Substitutions in a nanobody modelled against a Paenibacillus YopX domain protein

Target, YopX protein domain-containing protein from Paenibacillus: MSFTVDQIVHKIDKPFLYVDYNELIEEDIIMLSKIDIKNDYFGVPVSLCEGLEVVGFQKDEDIDGTRDDIIVEGVCILNKTGYFNHVKWVLKIDDKGIRYMSDFLEKGW

Starting nanobody, numbered sequentially along the chain: QVQLVESGGGLVQAGGSLRLSCAASGSIRRIFLMGWYRQAPGKQRELVAAINGDGIINYADSVKGRFTLSRDNAKNTVYLQMNSLKPEDTAVYYCNVAAVGSYWGQGTQVTVSS

Modelled complex:
């Protein structure tokens, strides 16, 4: 059974932006964009600004090949970490943390 | 359901060295970040060093050139080699593993005396 962001992308009124979870900077901060524009899930350009609420996602699979995407909720903020200074925008992950779509769908949104 | 085992802390004279280790075990699909934070009395917990999924390492400015983080992926273990220790490095050091979920060790005391 596949658990993908496709199942919720029309139900949450926030931009869905791709993130690479290998690019975490701190336990709750992940790289978002070098520039002020990033295409969303639908390929539509989104203007990034401080405080923009977003959903970060990455396609992923369980060890058996079952799709189970990875999702976060949080806010876009300027990168003031002092690390990776070429990345202008980061995603500050909220208190719900990084979740699998299977867990997100089971426990509600 | 991730267990973290920390070791290597203790008391050391200024200028000395310590090596911390943190082994992660349990049901882990992917680890996105591993590293060390520290907290001194009356201060907020701060990042010391972390290695991300791309293998890129970040250090706090206060430890650059003195501390070295390394990882053994086969053992899901990170090591923090702490050289040229200063009294200002005295703190409880916490291992952090960021995966789906953020997991923290119980902390290990590092005390640097003059």

Nothing was measured at the bench; all structures and outcomes below are computational predictions.

Step 1. The nanobody variant R29→Y, N52→H, G53→V, A98→D was predicted to be a greatly impaired binder and could not be placed reliably. In the starting design, R29 (CDR1) formed salt bridges with target D60 and D68, N52 and G53 (CDR2) hydrogen-bonded to target N22, and A98 (CDR3) lay against target E27. Removing a positive charge and adding a negative one probably suited this acidic surface poorly.

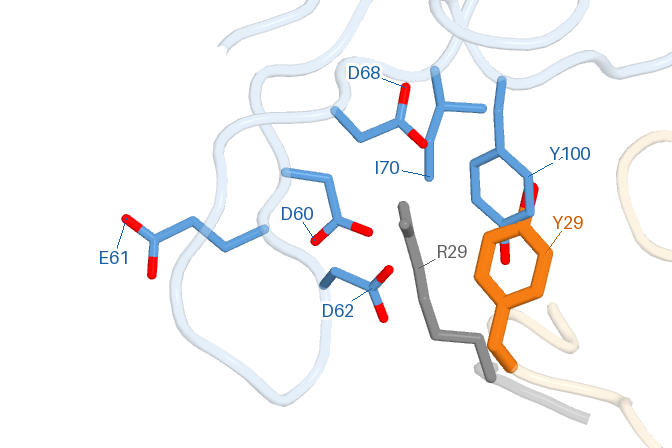
R29→Y overlaid on the earlier pose near target D60, D62 and D68, with the old side chain gray, the new one orange and target residues blue. Each close-up shows one of several predicted models, with close polar atoms joined by dashes; some don't hold up in repeat predictions, and the text doesn't count them.

Step 2. For F32→R with L33→Q, predicted affinity declined steeply, leaving no dependable pose. Binder F32 had rested on target Y21, L24, I70 and I98, and L33 on target L24 and E26. Both hydrophobic side chains had become polar at once.

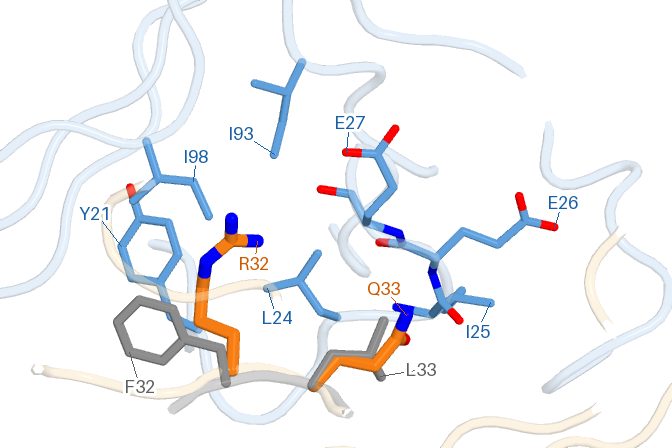
F32→R and L33→Q overlaid on the earlier pose near target Y21, L24 and E26.

Step 3. Variant F32→R, L33→F behaved as an improved binder in the model and became the working design. Binder R32 exchanged most of its hydrophobic contacts for a salt bridge with target D60, while F33 extended across target L24 through E27. Only position 33 differed from step 2, suggesting that, alongside R32, this stretch preferred a nonpolar ring to an amide.

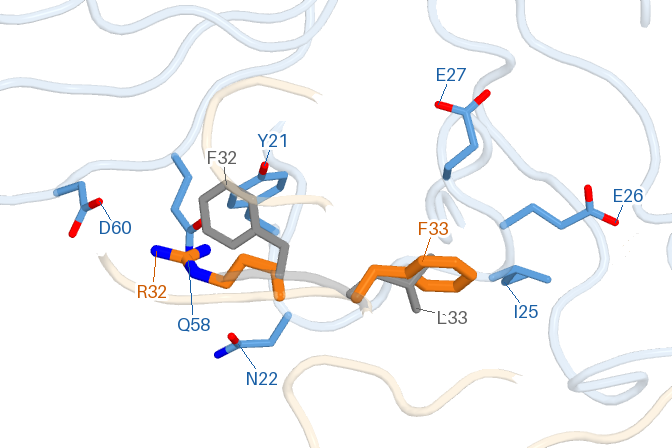
F32→R and L33→F with target Y21, N22, E26 and D60.

Step 4. The combination F33→Y, N58→R, Y59→F, G101→R was predicted to be strongly affinity-reducing and had no credible pose. Binder F33 had covered target L24 through E27 and N58 had met target Y83 and F84, whereas Y59 and G101 were peripheral. The cause could not be assigned to one substitution.

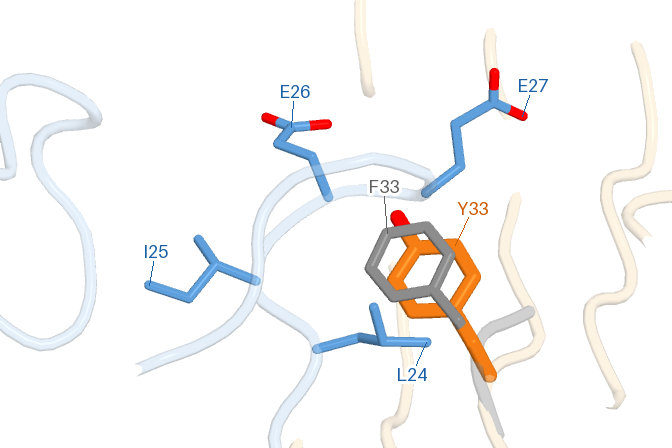
F33→Y with target L24, I25, E26 and E27.

Step 5. R32→K probably gave a better binder, according to the prediction, and was carried forward. Lysine kept the packing on target Y21 and N22 but lost the salt bridge to target D60, while binder R30 gained a hydrogen bond to target Y21. The shorter side chain may have let its neighbours settle more favorably.

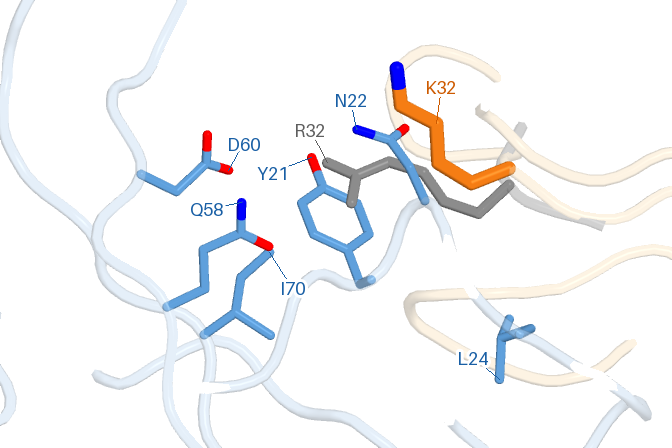
R32→K with target Y21, N22 and D60.

Step 6. The R29→F, F33→Y, A99→R, S102→T variant was modelled as a severely impaired binder with an unresolved placement. Binder R29 had paired with target D62, which phenylalanine could not do. Binder A99 had packed on target Y21, where arginine may have been too bulky, and S102 had hydrogen-bonded to target E27.

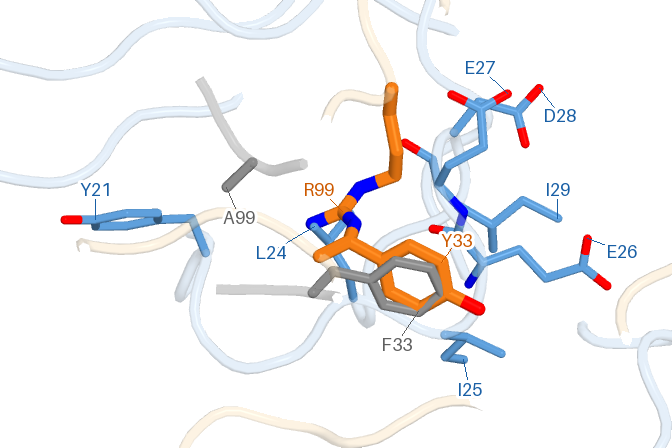
F33→Y and A99→R overlaid on the earlier pose near target Y21, L24 and E27.

Step 7. With G101→R alone, predicted affinity fell below that of the working design. Like glycine, the arginine only grazed target I98, and it found no acidic partner. Binder R30 lost its hydrogen bond to target Y21 and N96 left target E27, suggesting an uncompensated shift of the loops.

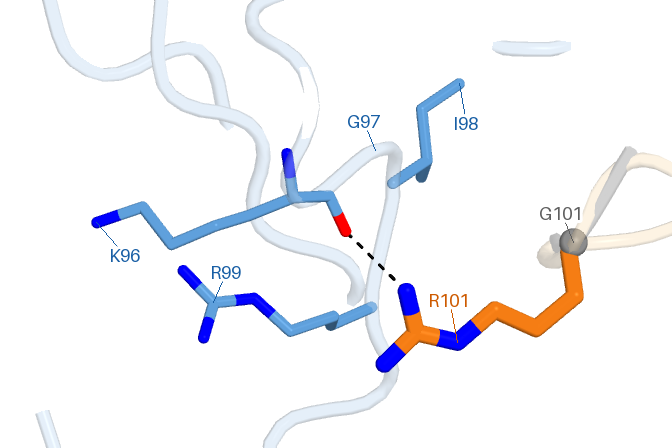
G101→R with target K96, I98 and R99.

Step 8. Variant R29→F, N58→D, Y59→K, V100→I behaved as a heavily compromised binder in the model. Binder F29 retained packing on target I63 but lost the salt bridge to target D62 and the hydrogen bond to the target E61 backbone. Binder D58 lost target F84, K59 remained marginal, and I100 kept most of valine's contacts. Replacing a favorable charge while adding an acid was a plausible cause.

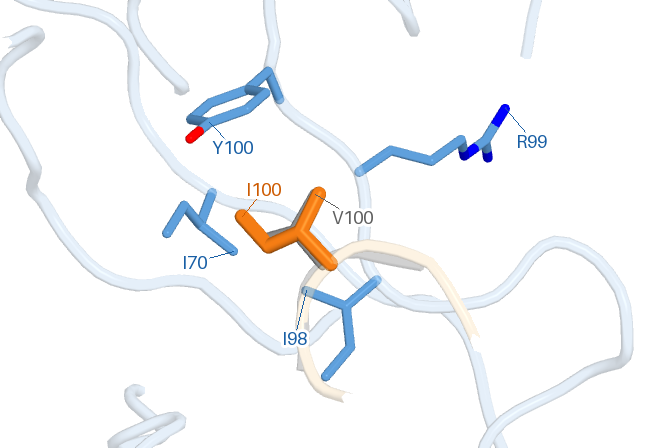
V100→I with target I70, I98, R99 and Y100.

Step 9. The set R30→H, N52→Q, G53→D, A99→G was computed to be affinity-reducing. Binder H30 hydrogen-bonded to target Y100 but lacked arginine's links to target Y21, D60 and E61. Binder D53 lost the backbone bond to target N22, and G99 the packing on target Y21. A new hydrogen bond from binder Q52 to the target L24 backbone apparently did not compensate.

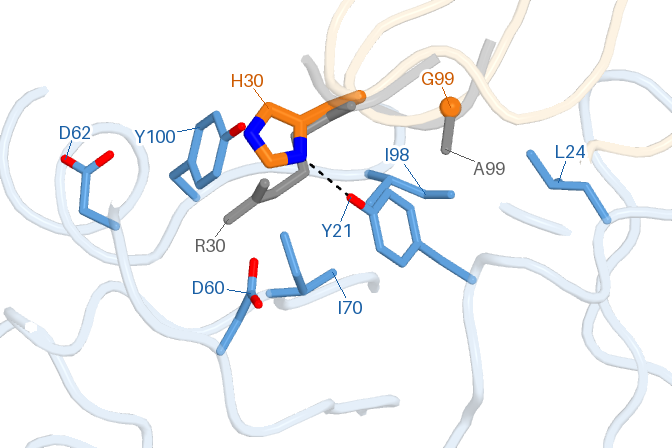
R30→H and A99→G with target Y21, D60 and Y100.

Step 10. V100→G with G101→R probably gave a worse binder, as modelled. This time binder R101 reached target Y100 and formed a salt bridge with target D103. However, glycine gave up valine's packing on target I70 and I98 through Y100, and binder R30 lost its polar contacts, which together may have outweighed the gain.

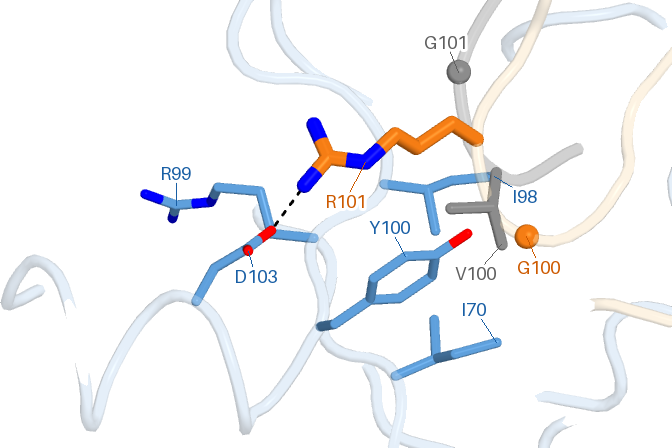
V100→G and G101→R with target I70, Y100 and D103.

Step 11. The F33→Y, G53→R, D54→E, N96→D variant was predicted to be a greatly impaired binder, and its pose was uncertain. Binder D54 already sat near target D20 and E23, and glutamate preserved that like charge. N96→D added an acid at a position that had touched target E27, while G53→R put bulk where the backbone had bonded to target N22.

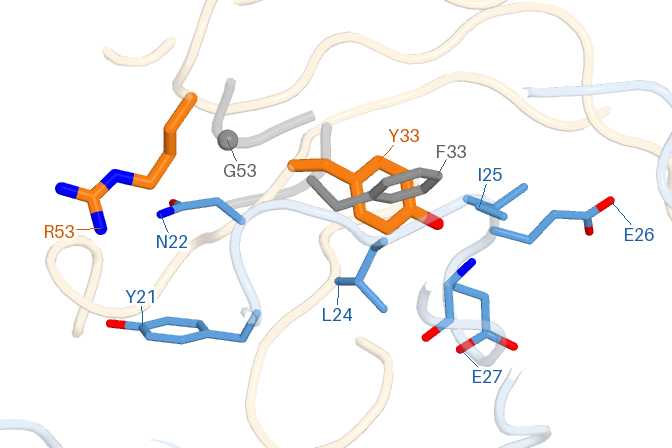
F33→Y and G53→R overlaid on the earlier pose near target N22, L24 and E27.

Step 12. For F33→Y, N52→M, N58→I, N96→H, predicted affinity dropped sharply and no pose was trustworthy. The binder's N52 had been marginal, N58 had met target Y83 and F84, and N96 target E27. Every variant carrying Y33 had lost its pose, hinting that the hydroxyl fitted poorly against target L24 through E27, although it was never tested alone.

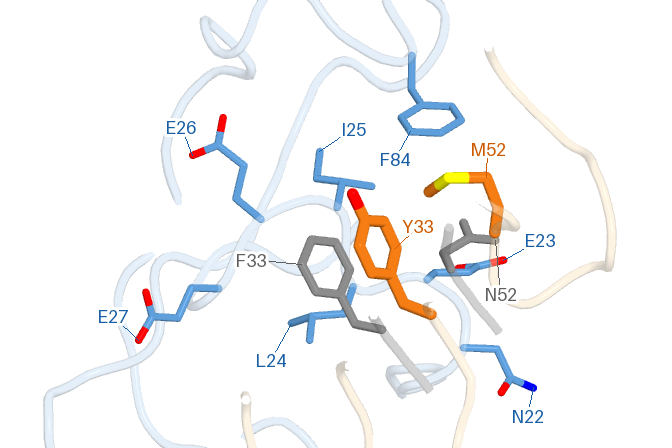
N52→M and F33→Y with target N22, L24, E26 and F84.

Step 13. Variant V100→G behaved as a compromised binder in the model. Packing on target I70 and I98 through Y100 faded to glancing contact at most, and binder R30 lost the same bonds as in step 10. A nonpolar side chain here therefore seemed both to cover the patch and to support CDR1.

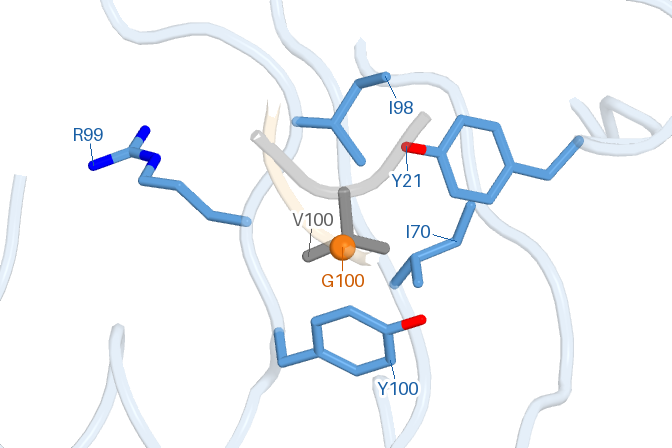
V100→G with target Y21, I70, I98 and Y100.

Step 14. The combination R29→D, R30→L, G53→A, Y59→W was predicted to be strongly affinity-reducing. The binder's arginines had engaged the target's acidic D60 to D62 loop, and neither replacement held a stable contact, consistent with a need for positive charge. Binder A53 touched target N22 without the backbone bond, and W59 stayed peripheral.

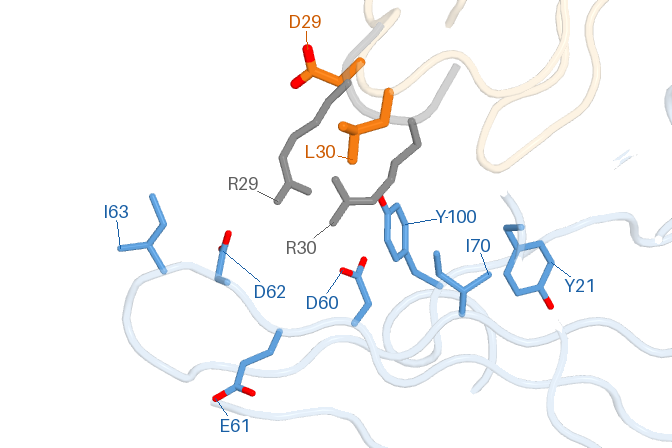
R30→L and R29→D with target D60, E61 and D62.

Step 15. K32→R, N58→Y, V100→P, G101→R probably gave a better binder, according to the model, and this variant became the working design. Binder Y58 kept contact with target Y83 and F84 and added hydrogen bonds to the target L24 and I25 backbone. Binder R32 regained target D60, P100 packed on target I70 and Y100, and R101 paired with target D103. Binder R29 also recovered target D60 and D68, although R30 lost hydrogen bonds. Proline may have oriented R101 while retaining the packing that glycine lacked, but no substitution could be credited individually.

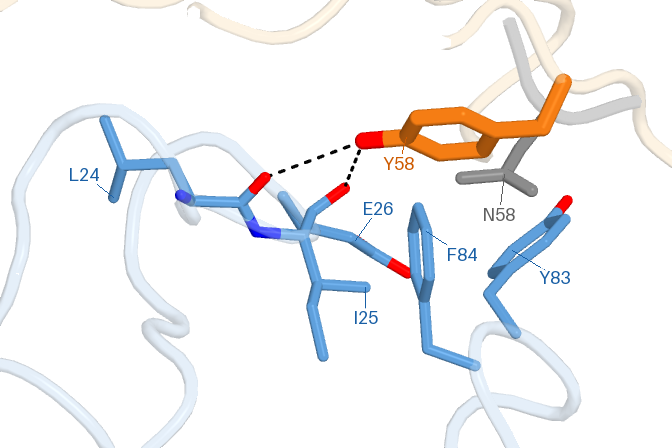
N58→Y with target L24, I25, Y83 and F84.

Step 16. The R29→H, N52→V variant was modelled as a severely impaired binder lacking a reliable pose. Binder R29 had bridged target D60 and D68 and bonded to the target E61 and D68 backbone, whereas N52 made only slight contact. Histidine, shorter and largely uncharged, was the likelier cause.

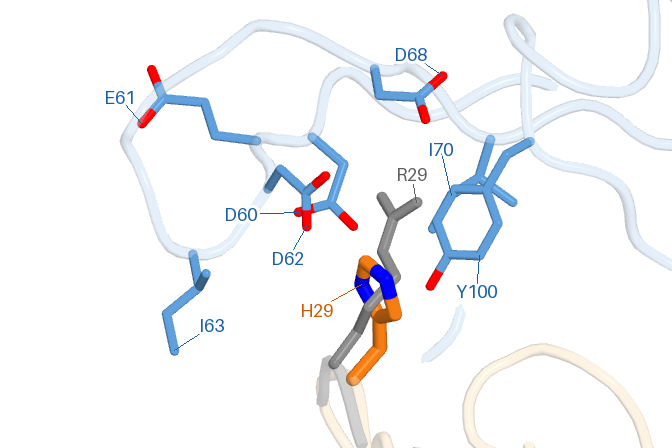
R29→H with target D60, E61, D62 and D68.

Step 17. With S27→D and G53→A, predicted affinity declined steeply from the working design. Binder S27 had skimmed target I63, and aspartate made no lasting contact. Binder A53 again lost the backbone bond to target N22, and R29 lost contacts with target D60, D62 and D68, possibly disturbed by the nearby new acid.

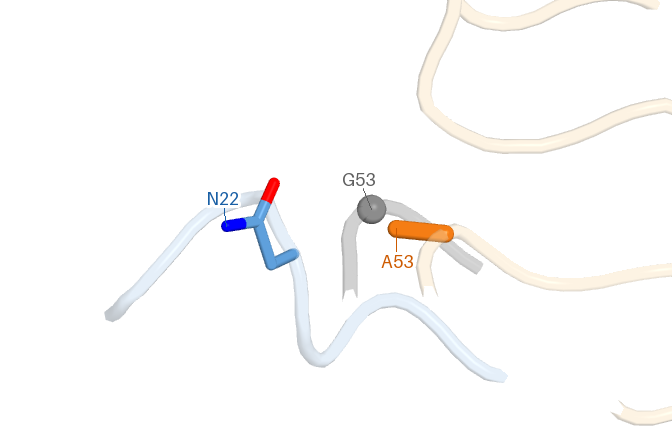
G53→A with target N22.

Step 18. Variant I28→L was predicted to bind about as well as the working design and was not retained. Both side chains only brushed target I63, so the conservative exchange presumably had little to alter.

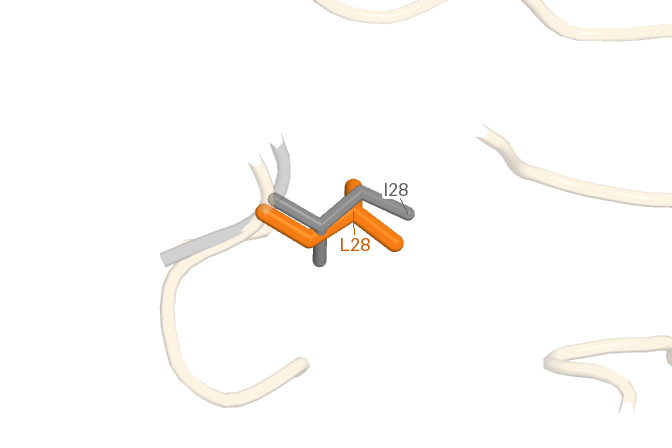
I28→L, with no target residue near enough to be drawn.

Step 19. G53→Q was computed to be strongly affinity-reducing, and the complex could not be placed with confidence. This isolated a position where every replacement had accompanied a decline. Glycine probably supplied the close approach or backbone geometry needed to hydrogen-bond with target N22.

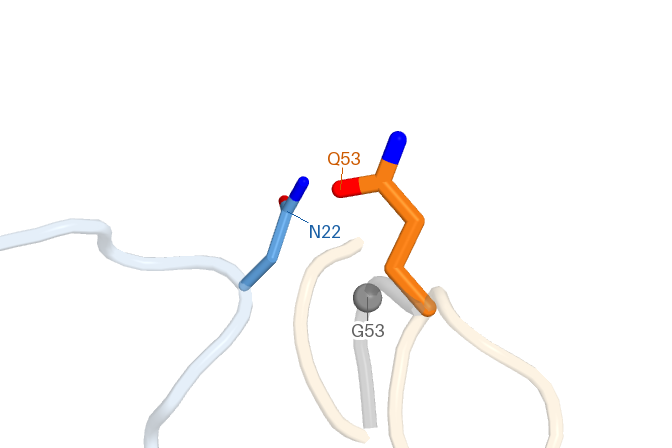
G53→Q with target N22.

The best design overall came from step 15 and differed from the start by F32→R, L33→F, N58→Y, V100→P and G101→R. It had a confidently modelled interface and was predicted to bind far better than the starting nanobody.

Final nanobody: QVQLVESGGGLVQAGGSLRLSCAASGSIRRIRFMGWYRQAPGKQRELVAAINGDGIIYYADSVKGRFTLSRDNAKNTVYLQMNSLKPEDTAVYYCNVAAPRSYWGQGTQVTVSS

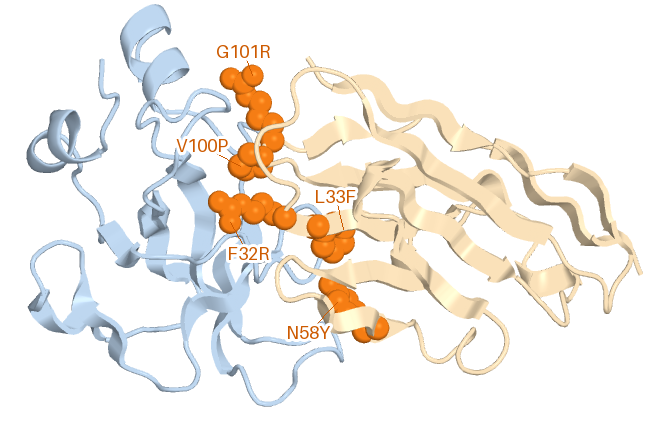
The final complex, with the target pale blue, the binder pale orange and side chains that differ from the start as orange spheres.

The predictions favored positive charge facing the target's acidic D60 to D68 loop, supplied by binder R29 and by arginine at 32, where lysine also served. They favored phenylalanine at binder 33 against target L24 and E26, and glycine at 53 against the target N22 backbone. A nonpolar residue, valine or proline, suited binder 100 over target I70 and Y100. Tyrosine at binder 58, beside target Y83 and F84, and arginine at 101, facing target D103, were favored as part of a combination; R101 alone was unfavorable.

The predictions disfavored any tested side chain at binder 53, glycine at 100 and, alongside R32, glutamine at 33. On evidence from combined substitutions only, they also argued against replacing R29 or R30, placing tyrosine at 33, or adding acids near this negatively charged surface.